# Mutating a minibinder against a Parahaliea maris acyltransferase

The target is an acyltransferase from Parahaliea maris, or possibly one domain of it: MYGMNTAKILIWSLARVLPGHPIKTFTGRVRCRIGQKLVKEASPESIFAERLDLRGFDVKLGKLSGLGYDCLVITAGSHIHIGDRVTMGPRCTLVCNTHHFSVQGSEWVDSPSSKPIVIGDECFIATGATILGGVSIGSRSIVAAGAVVTEDVPPNSFVAGVPATVKRTTTPDRHHSNYKNCEENASSG

The starting design is a helical minibinder of 63 residues: MSDKEREILNSIYNLFKDFIEEADSDEEREQILAAFAEHAKTDPDLARVYEKLKRIVEELKKQ

A model of the two together, with the target as the first chain:
Amino acid sequence: MYGMNTAKILIWSLARVLPGHPIKTFTGRVRCRIGQKLVKEASPESIFAERLDLRGFDVKLGKLSGLGYDCLVITAGSHIHIGDRVTMGPRCTLVCNTHHFSVQGSEWVDSPSSKPIVIGDECFIATGATILGGVSIGSRSIVAAGAVVTEDVPPNSFVAGVPATVKRTTTPDRHHSNYKNCEENASSG
Amino acid sequence: MSDKEREILNSIYNLFKDFIEEADSDEEREQILAAFAEHAKTDPDLARVYEKLKRIVEELKKQ
């Protein structure tokens, strides 16, 4: 593992501002093609929305999944695995690193750690949600808008709040097999 | 400039040049160029890449 990649950081800083719908416009498709090449693994149908901020590239992104507009992704030496057909709204934050601060004498002691994030298939991550390092979100789960997920989420769960807690199960329903409408995740402009 | 830095800048140039040449319209090409505009104000190396890409776009307008 080579850690930070200066070329990837520079390339993404340029690509993330390419405008347009990720499927319907040429520059949107170019942005997605660049994102797909930069991350560790991505389906050719995966979506990298405008202004997505990738601060690490150890990301696996499955088929028909997307990282939404203005999202922030920080791997910090860990990794993020996102399954198939995951819809992600705008301004979500996936952050693997945590600083555990304590006081020794008159000074802060910073104890950083970084743990992976896993999001199962067919999850919906709503606008402004935050997912912390070490969290696994089970398949077919819904993370409510603005929620902060600090602990594992079982499959088929609706979670909400800060910190997020399970509010109910998602009734297994026949999902349409096609979530290609991930393009509707964020409209910012 | 180190050999590593030169190689990185060359890869950026070639990547975006290929997309500029793949584009079907001058508007799309200008959108690609615009991605460099803010960086070119503060990074002289990216400013030089921008100017090279700008020349490619201008040459394609003559076609």

The site is mostly helical and hydrophobic. One stretch of the target presents A7, L10, I11, S13, L14 and V17, followed by a loop carrying L18 and P19. Another presents F26, T27, V30, R33, I34, K37 and L38. The binder lies against them mainly through its first two helices.

All structures and binding effects here are computed, so however plausible they seem, none has been measured. Each variant is made from the current lead, the best design so far, and compared with it.

1. Would E22H/E28P make the binder better? Probably not; predicted binding is about the same, and the starting design remains the lead. In the binder's first helix, E22 rests against target F26 and forms a salt bridge with target R33, whereas H22 only grazes F26. In the second helix, P28 keeps the contact that E28 makes with target F26. The salt bridge seems dispensable, at least in this pairing.

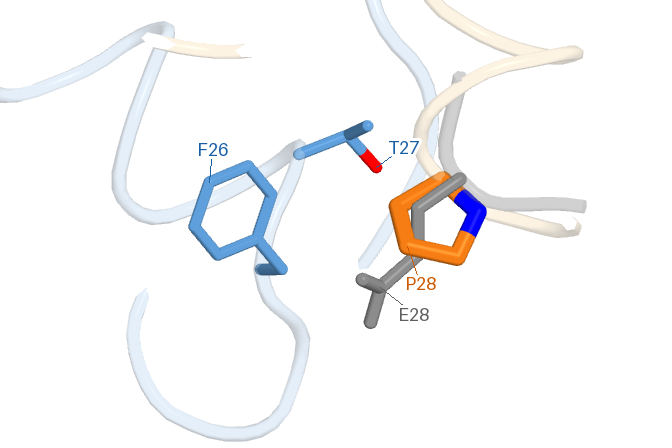
E28P beside target F26 and T27, with the old side chain gray, the new one orange and target residues blue. These views use one predicted model apiece and draw its polar contacts as dashes; only those that persist from model to model count as bonds in the text.

2. Should A35G be a priority when choosing binders to make? No; predicted binding falls sharply. A35, in the binder's second helix, only brushes target L14, V17 and L18, yet the glycine variant cannot be placed reliably on the target. Such light contacts hardly explain the loss, though glycine's flexibility may weaken the helix.

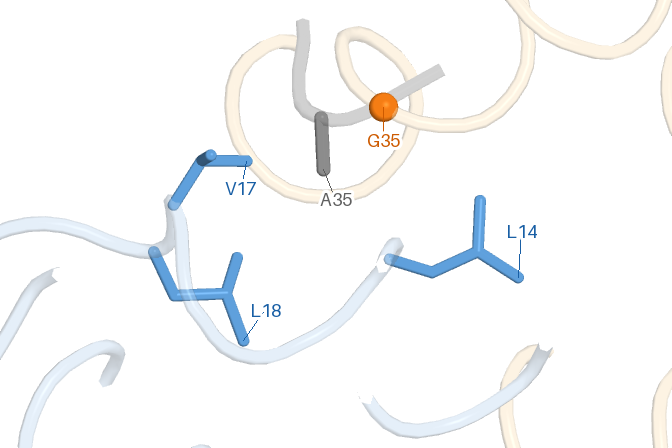
A35G with target L14, V17 and L18.

3. Is binding lost with F19D/F36I? Yes, it is predicted to decline steeply. Binder F19 in the first helix lies against target V30, R33 and I34, and binder F36 in the second meets target L14. The variant has no dependable bound structure. A charge beside hydrophobic residues could be costly, as could losing the ring at 36, but the effects cannot be separated.

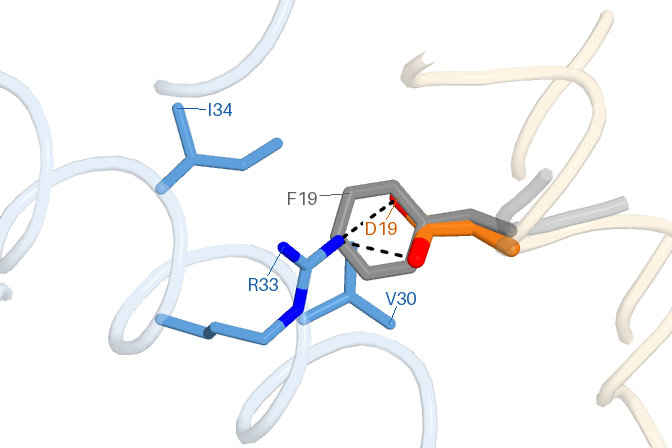
F19D with target V30, R33 and I34.

4. Would F19V/A35V improve the binder? Probably not; it looks far worse in the prediction, and its position on the target is uncertain. One valine shortens the side chain facing target V30, R33 and I34, while the other adds bulk near target L14, V17 and L18. Valine also suits helices rather poorly, so either mutation could be responsible.

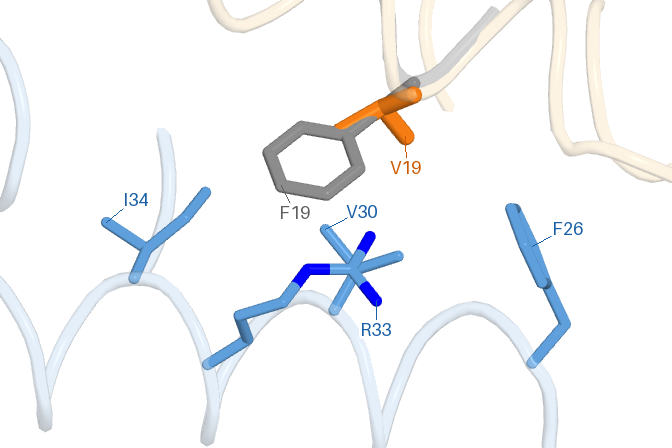
F19V with target F26, V30, R33 and I34.

5. Does I8P/F16L deserve priority? No; expected binding drops heavily. In the binder's first helix, I8 contacts target A7, and F16 reaches both target L14 and I34. No convincing complex emerges after the change. Proline may disrupt the helix, and leucine may be too small to span the gap that the ring fills.

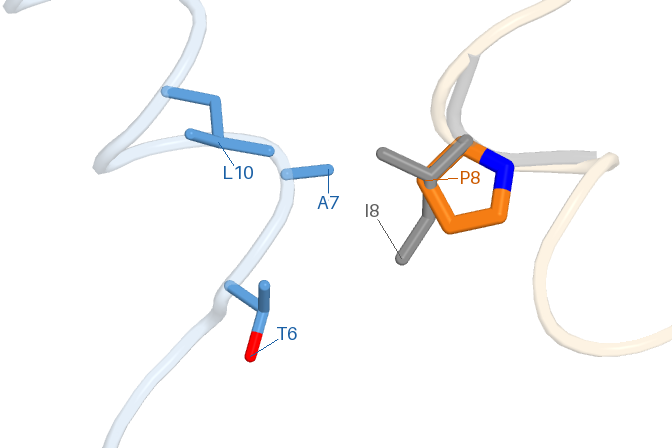
I8P, overlaid on the earlier design's pose, with target T6, A7 and L10.

6. Does E28L cost binding? Yes, a great deal by prediction. Binder E28 sits against target F26, so leucine might seem a natural partner for the ring, but the variant finds no clear binding arrangement. The original contact does not explain why.

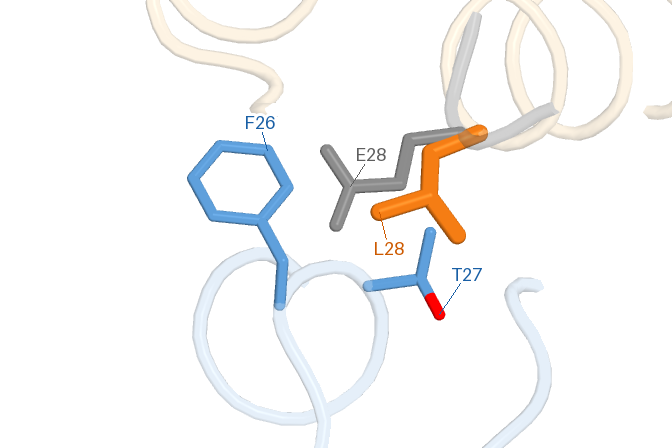
E28L with target F26 and T27.

7. Would S11T/L15W make a better binder? Probably, yes; predicted binding improves, and this becomes the current lead. Both mutations are in the first helix, where position 11 makes no lasting target contact as serine or threonine. L15 touches target I34, while W15 spreads across target I11, I34, K37 and L38. Binder I12 also gains contact with target L14. The broad ring suits these aliphatic side chains and the hydrocarbon part of lysine, a plausible source of the gain, although neither mutation is tested alone.

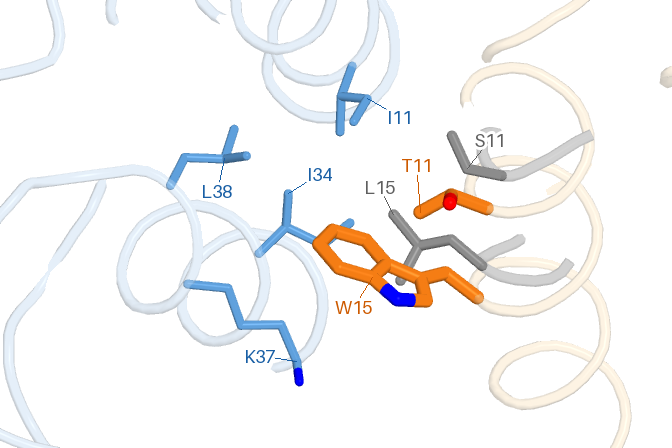
S11T/L15W with target I11, I34, K37 and L38.

8. Should A35G be prioritized on this new background? No; computed binding again falls a long way. Of alanine's light contacts with target L14, V17 and L18, glycine keeps only the one with V17, and binder W15 loses its contact with target I34. The alanine methyl group may help hold the binder's shape or seating, with effects beyond its own neighbors.

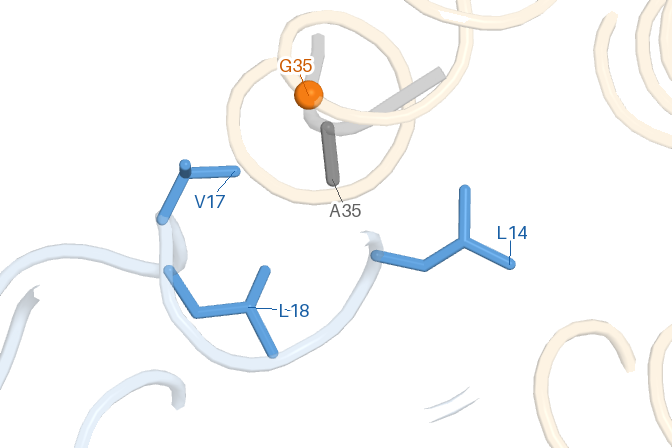
A35G near target L14, V17 and L18.

9. Is binding lost with E28M? Yes, the predicted decline is large. Glutamate's contact with target F26 gives way to a complex too uncertain to read. Methionine is unbranched and flexible, so leucine's branched shape is unlikely to be the whole problem at this position.

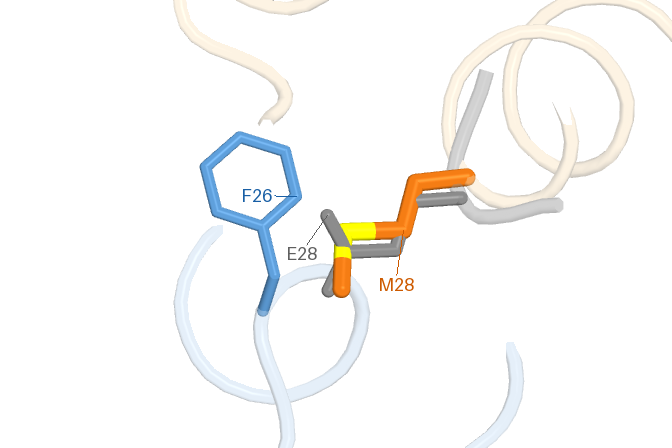
E28M with target F26.

10. Would E22P/A23P help the binder? Probably not; modelled binding is much worse, with no settled placement. Binder E22 ends the first helix and A23 begins the following loop. Both touch target F26, and E22 pairs with target R33. Since the salt bridge appears expendable in variant 1, backbone strain from consecutive prolines is a likelier explanation.

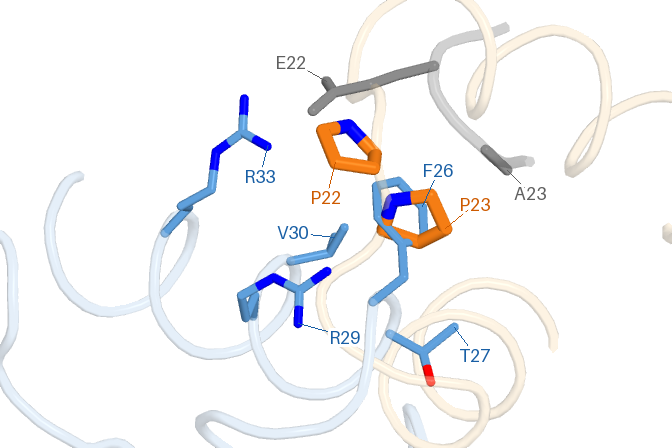
E22P/A23P, overlaid on the earlier design's pose, with target F26, T27, R29, V30 and R33.

11. Is E28F worth prioritizing? No; binding is predicted to be far weaker. Binder F28 keeps glutamate's contact with target F26 and adds one with target T27, so the contacts do not account for the result. With leucine and methionine also unfavorable, and proline tolerated alongside E22H, the position seems to reject large hydrophobic side chains without strictly needing a charge.

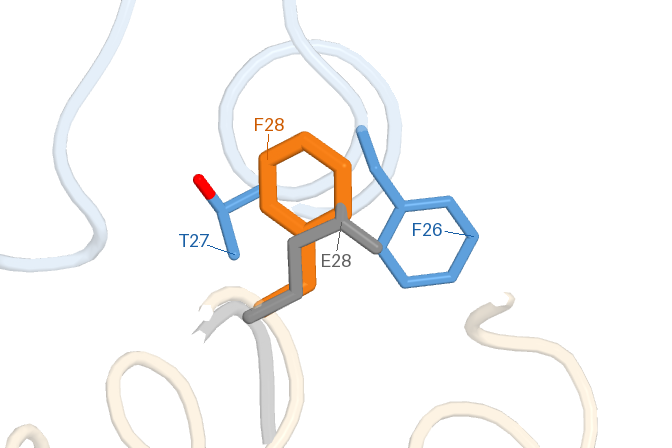
E28F with target F26 and T27.

12. Does binding suffer with E28I/Q31S? Yes, severely in the prediction. In the current lead, E28 meets target F26 and Q31, a turn along the second helix, meets target P19. The variant cannot be positioned with confidence. Isoleucine fits the pattern at 28, but shortening residue 31 may contribute too.

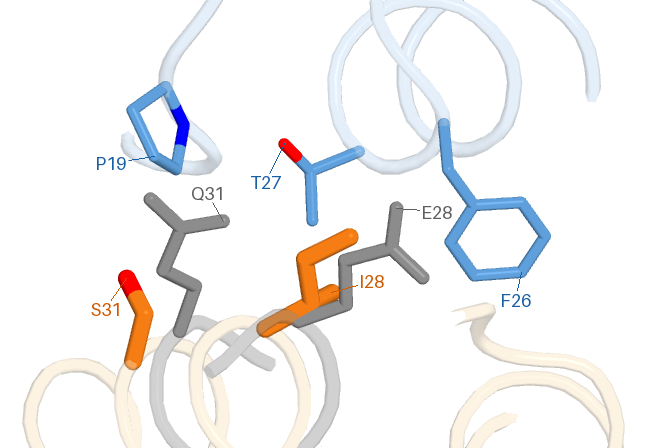
E28I/Q31S, overlaid on the earlier design's pose, with target P19, F26 and T27.

13. Would F16H/Q31W make the binder better? Probably not; its predicted binding is far poorer, and its contacts cannot be trusted. Histidine puts a polar ring where binder F16 lies against target L14 and I34, while tryptophan may crowd the space glutamine occupies by target P19. Either could do the damage.

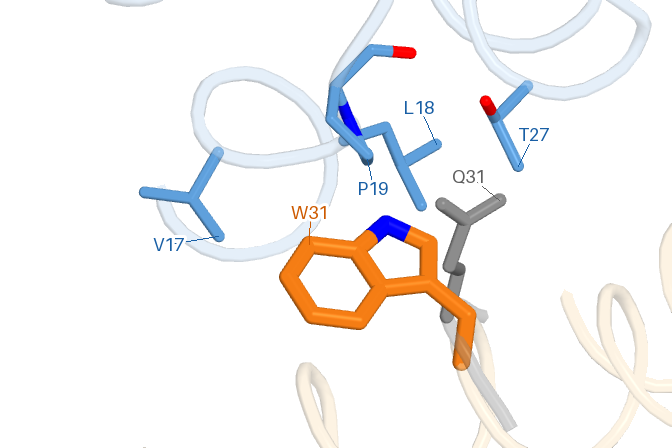
Q31W with target V17, L18, P19 and T27.

14. Should F19R be among the first binders made? No; expected binding falls steeply, leaving no reliable bound arrangement. Binder F19 covers target V30, R33 and I34. Arginine would bring a positive charge to hydrophobic surface beside another arginine, which is probably unfavorable on both counts.

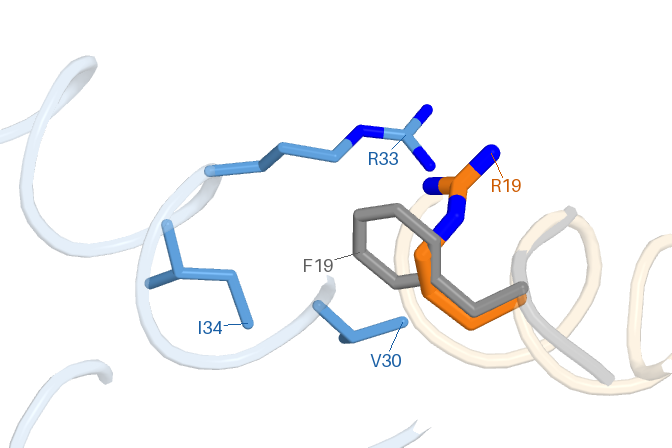
F19R, overlaid on the earlier design's pose, with target V30, R33 and I34.

15. Is binding lost with I8T? No, it is predicted to rise, and I8T joins S11T/L15W in the current lead. Isoleucine and threonine both sit against target A7, so the contacts offer no clear reason. A smaller, partly polar side chain may be more comfortable at this end of the interface.

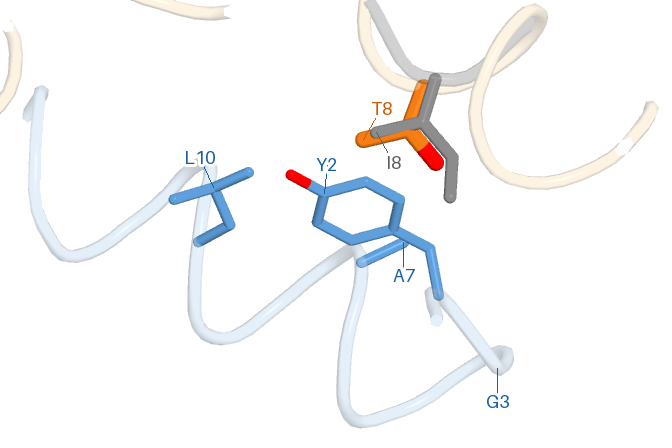
I8T with target Y2, G3, A7 and L10.

16. Would F19W/Q31S be an improvement? Probably not; it is computed to bind far worse, with no well-defined complex. Tryptophan may be too bulky for phenylalanine's place on target V30, R33 and I34. Serine may also fall short of target P19 and T27, which binder Q31 touches in the current lead. Both variants containing Q31S fare badly, but neither isolates it.

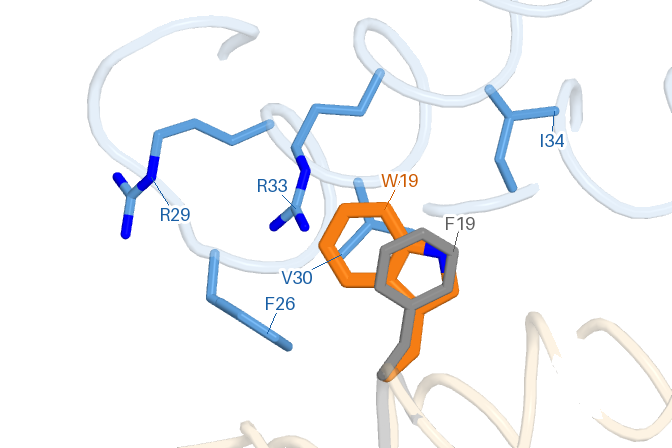
F19W, overlaid on the earlier design's pose, with target F26, R29, V30, R33 and I34.

17. Should F19A/L46V be prioritized? Yes; predicted binding rises, and both mutations enter the current lead. Binder A19 keeps contact with target V30 but gives up R33 and I34. In the third helix, V46 touches target L10 as leucine does, and elsewhere binder F16 gains target A15. Smaller side chains may let the binder settle differently, though neither mutation can claim the credit alone. Despite the earlier results at 19, its ring is unnecessary in this combination.

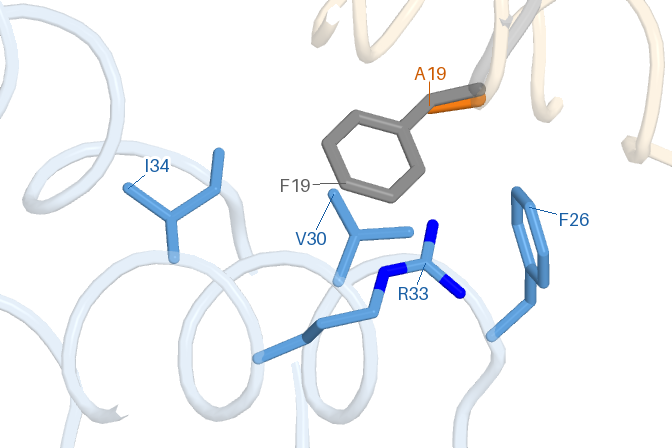
F19A with target F26, V30, R33 and I34.

18. Does E22I/I32Y weaken binding? Yes, greatly according to the prediction, and the lead is unchanged. Isoleucine cannot reproduce binder E22's salt bridge with target R33, and tyrosine enlarges a second-helix residue that only skims target L18, F26 and T27. Crowding is possible, but without a credible bound structure the cause stays open.

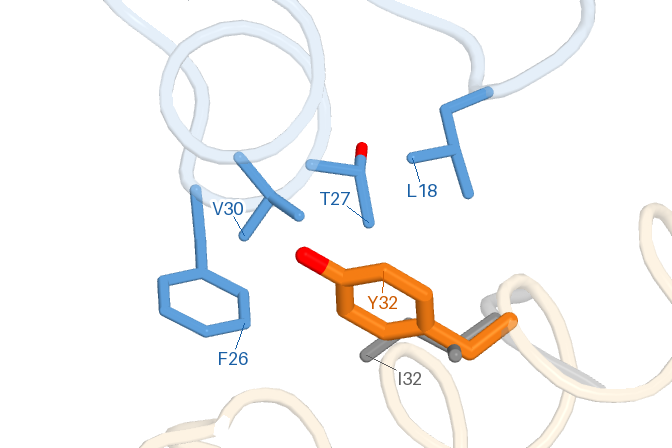
I32Y, overlaid on the earlier design's pose, with target L18, F26, T27 and V30.

The best design overall carries I8T/S11T/L15W/F19A/L46V, has a confidently modelled interface and is predicted to bind far better than the start: MSDKERETLNTIYNWFKDAIEEADSDEEREQILAAFAEHAKTDPDVARVYEKLKRIVEELKKQ

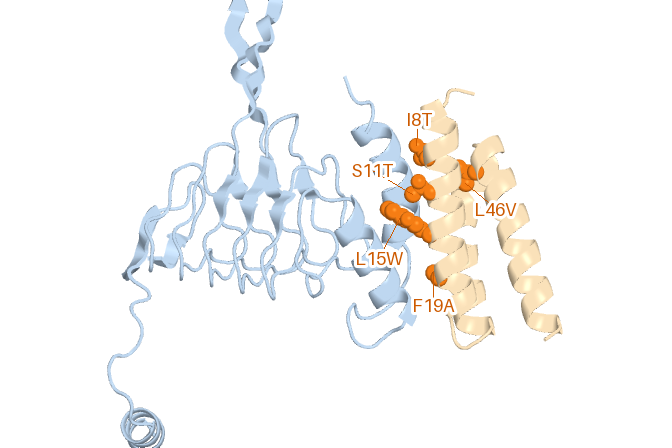
The final complex, with the target pale blue, the binder pale orange and side chains that differ from the start as orange spheres.

The predictions favor a binder whose first helix supplies a hydrophobic center: I12 on target L10, I11 and L14, W15 on target I11, I34, K37 and L38, and F16 on target L14, A15 and I34. Around it they favor smaller side chains, with T8 on target A7 and I11 and, introduced together, A19 on target V30 and V46 on target L10.

The second helix adds F36 against target L14, H39 hydrogen-bonded to target S13, and Q31 against target P19 and T27, although their individual importance is untested. Binder E22, A23 and E28 surround target F26, with E22 also pairing with target R33.

The predictions argue most clearly against glycine in place of binder A35, arginine at 19 and large hydrophobic residues at 28. Prolines at 8, 22 and 23 and replacements for F16 or Q31 also look risky, though that evidence comes only from paired mutations.